Nanobody mutations at the interface with McjB

The target is the microcin J25-processing protein McjB C-terminal domain-containing protein.

Target sequence: MFDRKTFLLFAEAFLYLGWARILLYFPFAKISPLLGRRSMETPEVHDPSDTKTMKHIRSAIHIASRHTFWESKCLVRAIAGMKMLEKRNLHSTLYLGTGKNKNGELIAHAWLRSGSIYITGAEMMKQFVVVEKFAKSAGTDS

Starting nanobody (VHH), numbered sequentially along the chain: QVQLQESGGGLVQPGGSLRLSCAASGTIHNHLAWGWYRQAPGKERELVASIFIFRPPKYAESVEGRFTISRDNVKNTLYLQMNSLKPEDTAMYYCRDVLWNSWGQGTQVTVSS

Computed backbone of the complex, before any changes:
């Protein structure tokens, strides 16, 4: 049983997953500025008082994403997480990586970090080489 | 879904050139990683050339210096310029988009004297 605040968080995650999926229909050059400053990282530390909020966002995206049917779920989850963190004035870094699967085929992965906590995609991140990253600062004017 | 259609294959003599095209149809213009694969008879499919966004192109060692991958964002088309073709380049060539996990139907390239 979820209380009202937990349910609203899952509903928010579901809506941002849908929004992020729609963004991927547009040229990457158009969506890239929304992800943050290219080739930059946010600090790997955060205010411990934000840890609970970060973990709740991580859980909400994980649970909500099981009810979607989009392809490329890792990038959609990372973008949704970035937006939920931004709404709460929390910094994030979105990573894009590349690798090869067992058949030698090119594969890609996206994951998201806020402070010392990985919000999405951390389980597989070691299999990939980072090729780009985006830093989204909290309350930044540039 | 993204639909990919390859063209430009054919029969060519050793030392010749071909330019393959891969047109992506629909309203989708987001190609995070896009590339060319080939499969020769009796062999496994191999990556020939790829473009990852914000990175320089990468090539298989066997085609380095002879093949050039490029893209036209206005036409939403990926190209493979193949120069100095050799008989071992004979294969079915496929276009692939990693973000949408889409493959084209393939175009045959045959290099024979």
């Amino acid at each position: 049983m979820f209380d009202r605040k937990t349910f609203l968080l899952f509903a928010e995650a579901f809506l941002y997953l849908g929004w992020a999926r729609i963004l991927l229909y547009f040229p990457f050059a158009k969506i890239s500025p929304l992800l943050g400053r290219r080739s930059m990282e946010t600090p790997e530390v955060h205010d411990p008082s934000d840890t609970k909020t970060m973990k709740h966002i991580r859980s909400a995206i994980h649970i909500a994403s099981r009810h979607t049917f989009w392809e490329s779920k890792c990038l959609v989850r990372a973008i949704a997480g970035m937006k939920m963190l931004e709404k709460r004035n929390l910094h994030s870094t979105l990573y894009l990586g590349t690798g090869k699967n067992k058949n030698g085929e090119l594969i890609a992965h996206a994951w998201l970090r806020s402070g010392s906590i990985y919000i999405t995609g951390a389980e597989m991140m070691k299999q990939f080489v980072v090729v780009e990253k985006f830093a989204k600062s909290a309350g930044t004017d540039s | 879904q993204v639909q990919l259609q390859e063209s430009g294959g054919g029969l060519v003599q050793p030392g010749g050139s071909l330019r393959l095209s891969c047109a992506a149809s629909g309203t989708i213009h987001n190609h995070l990683a896009w590339g060319w694969y080939r499969q020769a008879p009796g062999k496994e499919r191999e990556l020939v050339a790829s473009i990852f966004i914000f990175r320089p192109p990468k090539y298989a060692e066997s085609v380095e210096g002879r093949f050039t991958i490029s893209r036209d964002n206005v036409k939403n088309t990926l190209y493979l310029q193949m120069n100095s073709l050799k008989p071992e380049d004979t294969a079915m060539y496929y276009c692939r988009d990693v973000l949408w996990n889409s493959w084209g139907q393939g175009t045959q390239v045959t290099v024979s004297s």

All structures and binding effects here are computed rather than measured, and may be mistaken.

The first trial is F54R in CDR2, and predicted binding is greatly impaired relative to the starting design, which stays the template (the best design so far). The binder's Phe54 lies against target Phe28, Arg38, Glu132 and Phe134, while the Arg54 variant cannot be placed reliably. The likely costs are a lost aromatic ring and a positive charge close to the target's Arg38.

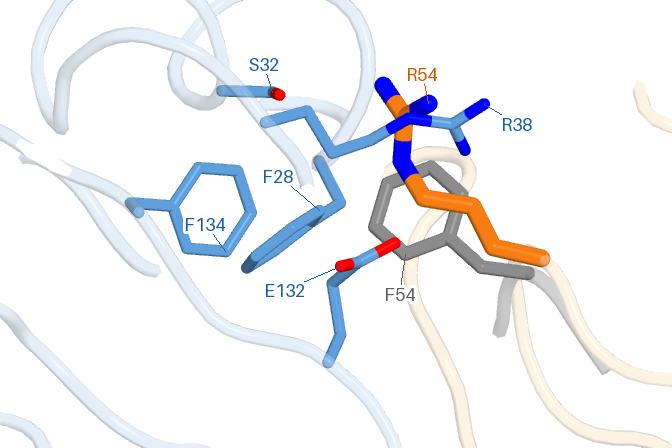
F54R laid onto the earlier design's pose, with the old side chain in gray, the new one in orange, and target Phe28, Arg38, Glu132 and Phe134 in blue. Here and below, any dashes link polar atoms that lie close in one sampled model; a bond that most other predictions lack is treated as absent in the text.

The predicted effect of S50R in CDR2, judged against the template, is a reduction in binding. The binder's Ser50 only grazes target Leu106, and the variant has no dependable pose. A long, charged side chain may fit poorly beside that leucine.

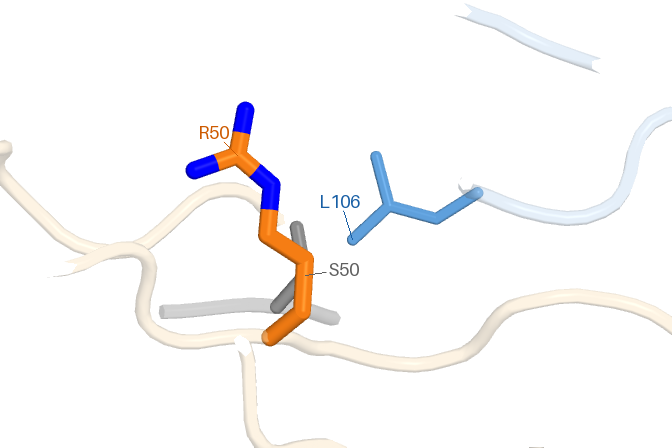
S50R beside target Leu106.

One would expect the F54N variant to bind the target more weakly than the template does. Its position on the target is uncertain, but a small polar amide probably cannot replace the broad surface that the binder's Phe54 offers to target Phe28, Arg38 and Phe134.

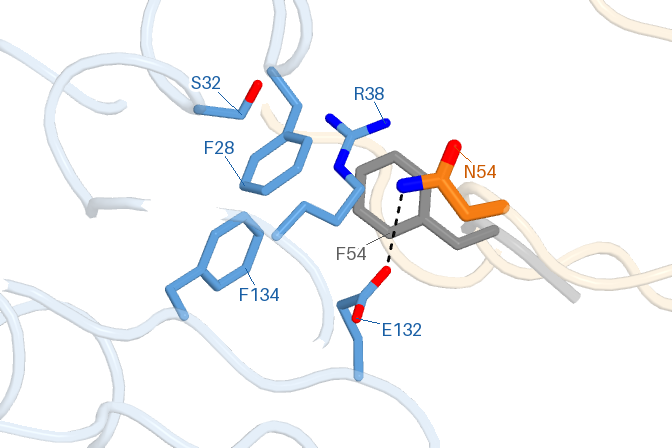
F54N with target Phe28, Arg38, Glu132 and Phe134.

Modelled binding under F54M is impaired. Methionine keeps this binder position hydrophobic, yet no convincing complex emerges. This suggests that the patch around target Phe28 and Arg38 prefers a flat, rigid ring to a flexible chain.

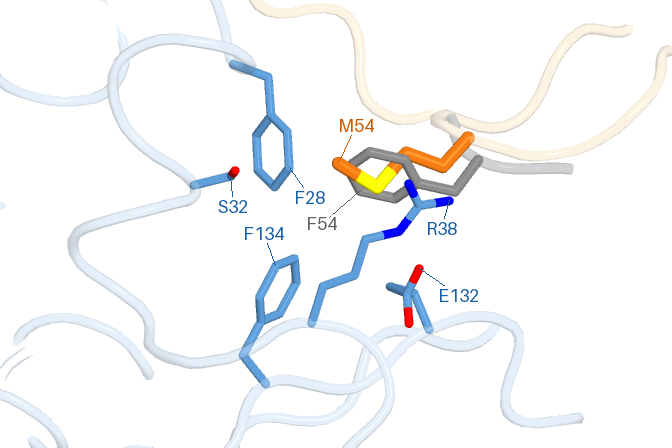
F54M among target Phe28, Arg38, Glu132 and Phe134.

The computed effect of W100R in CDR3 is a large reduction in binding. The template's Trp100 rests on target Arg21, Leu24 and Tyr25, and the variant cannot be positioned with confidence. Arginine gives up the broad indole surface and may also be repelled by the target's Arg21.

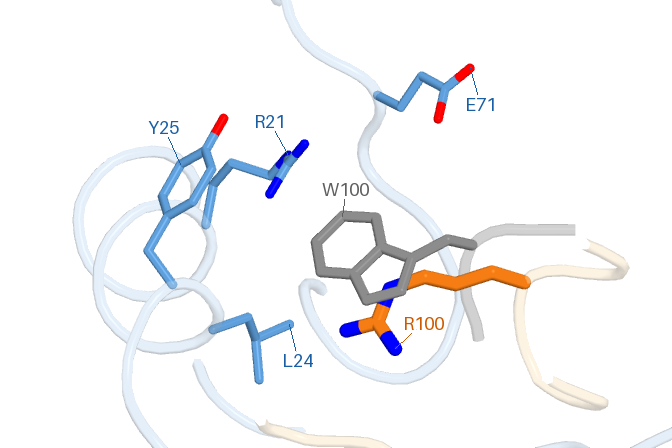
W100R with target Arg21, Leu24, Tyr25 and Glu71.

With L99I in CDR3, one would expect weaker binding than with the template. The binder's Leu99 makes only marginal contact with target Leu24 and Leu75, and the variant yields no reliable pose. Such light contacts do not explain the loss.

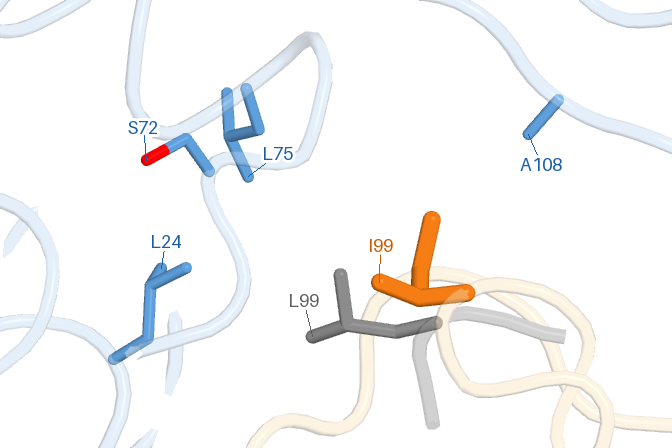
L99I near target Leu24, Ser72, Leu75 and Ala108.

Under A33L in CDR1, predicted binding is improved. The binder's Ala33 scarcely reaches target Leu106, whereas Leu33 packs against it, plausibly filling a hydrophobic gap. Binder Leu47 now meets the same leucine, binder Phe52 trades target Ala108 for Leu96, and binder Arg55 gains a hydrogen bond to the backbone of target Val131. The A33L variant becomes the template.

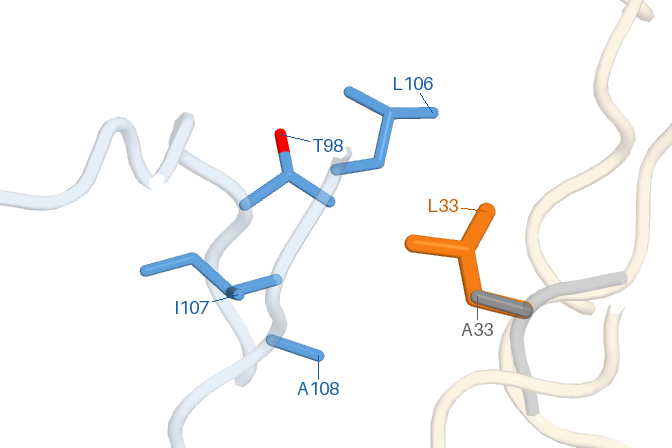
A33L with target Thr98, Leu106, Ile107 and Ala108.

The modelled effect of H29I in CDR1, judged against the new template, is a reduction in binding. The binder's His29 leans on target Pro27. Ile29 instead forms a backbone-to-backbone hydrogen bond with target Tyr25, and binder Ile28 picks up target Phe26. These additions apparently do not make up for the histidine, though the contacts leave the reason unclear.

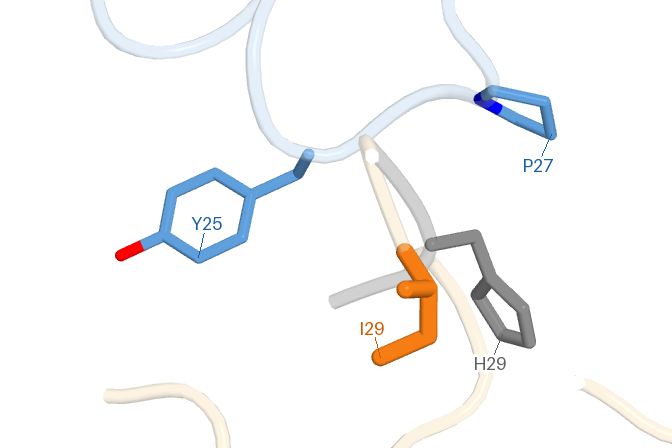
H29I beside target Tyr25 and Pro27.

One would expect the F52M variant, altered in CDR2, to bind less tightly than the template. The binder's Phe52 covers Leu96, Thr98 and Val131 on the target's strands, and Met52 keeps all but Leu96. Binder Asn30 and Leu99 gain contact with target Leu24 and Leu75, respectively, but framework Tyr37 loses its hydrogen bond to the backbone of target Leu106. The ring probably covers the strand surface better than methionine can.

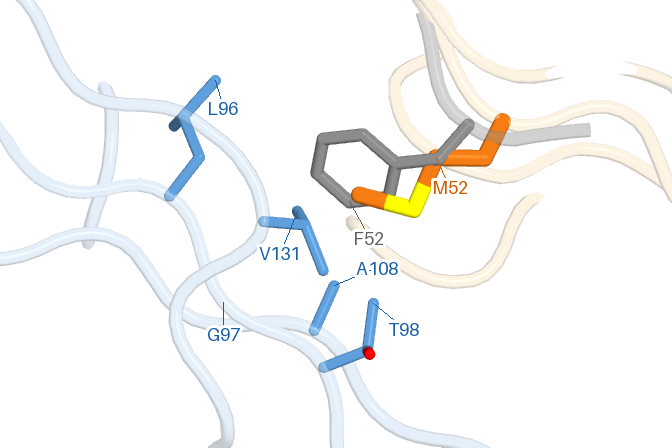
F52M with target Leu96, Thr98, Ala108 and Val131.

Predicted binding under W100S is severely impaired. In the current template, Trp100 contacts target Arg21, Leu24 and Lys73, and the variant has no trustworthy placement. Serine is presumably too short to reach these residues, and it has no charge with which to compensate.

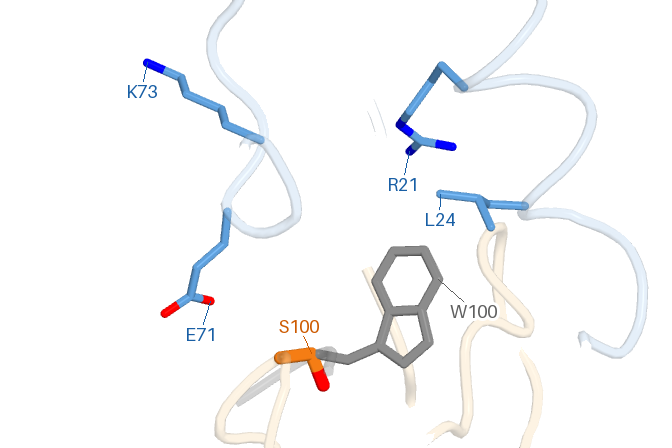
W100S with target Arg21, Leu24, Glu71 and Lys73.

The computed effect of I53L in CDR2 is a reduction in binding. The binder's Leu53 keeps the contact that Ile53 makes with target Phe28 and adds target Glu132, while binder Phe54 gains target Ala29. However, binder Arg55 loses its hydrogen bond to the backbone of target Val131. The different branching may shift the loop at a cost that the added packing does not repay.

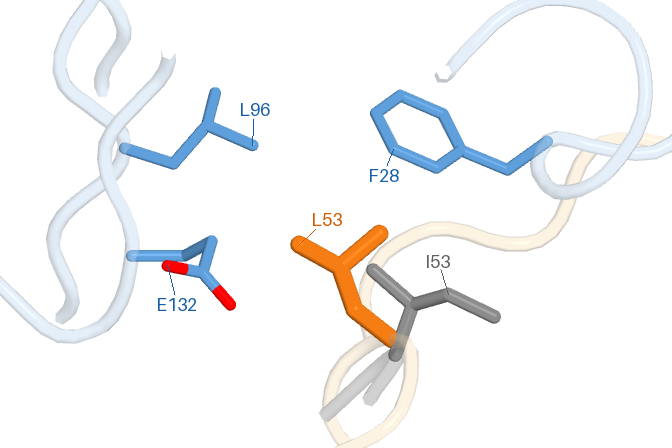
I53L near target Phe28, Leu96 and Glu132.

With V98Y in CDR3, one would expect far weaker binding than with the template. The binder's compact Val98 sits against target Leu106 and Ile107. The variant gives no reliable complex, possibly because there is too little room here for a tyrosine ring.

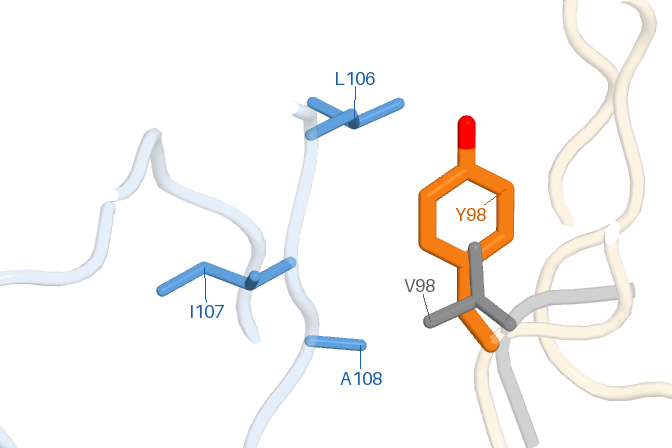
V98Y with target Leu106, Ile107 and Ala108.

Modelled binding under N30T in CDR1 is improved. The template's Asn30 touches target Phe28. Thr30 keeps that contact and adds both packing and a backbone-to-backbone hydrogen bond with target Leu24. Nearby, binder Thr27 gains hydrogen bonds to target Arg21, and binder Ile28 moves from target Tyr25 onto that arginine. In exchange, binder His29 leaves target Pro27, and framework Tyr37 loses its bond to the backbone of target Leu106. The branched threonine may help seat CDR1 along the target's helix. N30T joins A33L in the template.

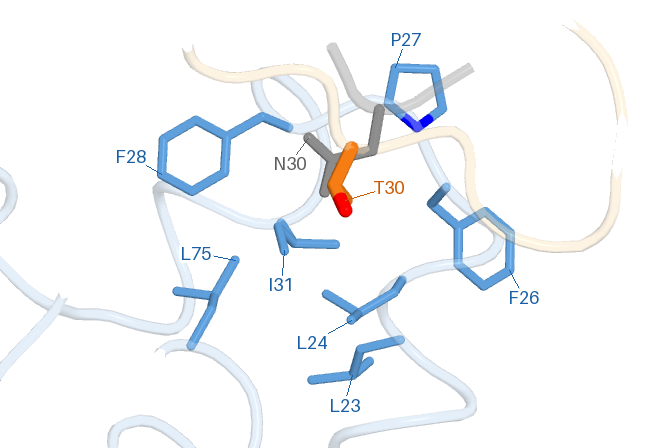
N30T with target Leu23, Leu24, Phe26, Pro27 and Phe28.

The predicted effect of W100E, judged against this template, is roughly neutral. The binder's Trp100 lies against target Leu24, Glu71 and Lys73, whereas Glu100 forms a salt bridge with that lysine. Binder Thr30 loses its backbone bond to target Leu24, and binder Leu33 loses contact with target Thr98. The charge pair may offset these losses in a way that arginine and serine cannot, although those mutations belong to earlier templates. Trp100 is kept.

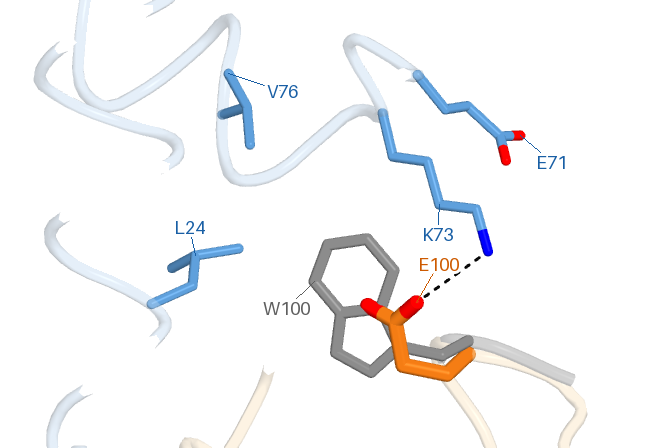
W100E with target Leu24, Glu71, Lys73 and Val76.

One would expect the F54V variant to bind more weakly than the template. Here the binder's Phe54 spans target Phe28 and Arg38, while Val54 reaches only the arginine. Binder Asn73 gains contact with target Pro27, and binder Leu33 loses target Thr98. As with the other mutations at this position, the missing aromatic ring is the likely cause.

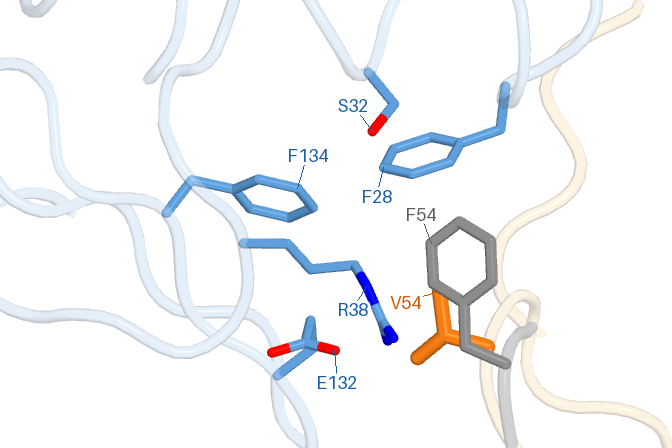
F54V with target Phe28, Arg38, Glu132 and Phe134.

The best design overall carries A33L and N30T. It is predicted to bind far better than the starting nanobody, with moderate confidence in the modelled interface.

Final sequence: QVQLQESGGGLVQPGGSLRLSCAASGTIHTHLLWGWYRQAPGKERELVASIFIFRPPKYAESVEGRFTISRDNVKNTLYLQMNSLKPEDTAMYYCRDVLWNSWGQGTQVTVSS

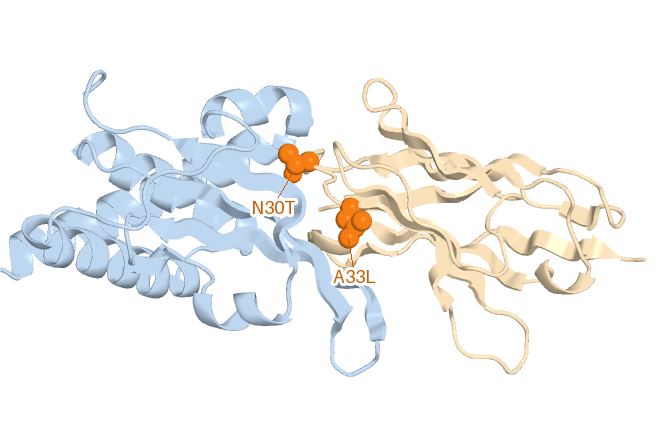
The whole final complex, with the target in pale blue, the binder in pale orange and the side chains changed by A33L and N30T as orange spheres.

Against this target, the predictions favor a mostly hydrophobic interface of closely fitted side chains. In the binder's CDR1, that means Leu33 to reach target Thr98 and Leu106, Thr30 against target Leu24 and Phe28, and histidine rather than isoleucine at position 29. In CDR2, they favor aromatic Phe52 on the target's strands, β-branched Ile53 on target Phe28, and aromatic Phe54 across target Phe28 and Arg38. In CDR3, they favor compact Val98 against target Leu106 and Ile107, Leu99 against target Leu75 and Ala108, and the broad ring of Trp100, for which a glutamate paired with target Lys73 is a comparable alternative.

The predictions argue against arginine at binder positions 50, 54 and 100, serine at 100, a bulky ring at 98, and removing the ring at 52 or 54. Even swapping leucine and isoleucine at 53 or 99 weakens predicted binding, so shape appears to matter along with hydrophobicity.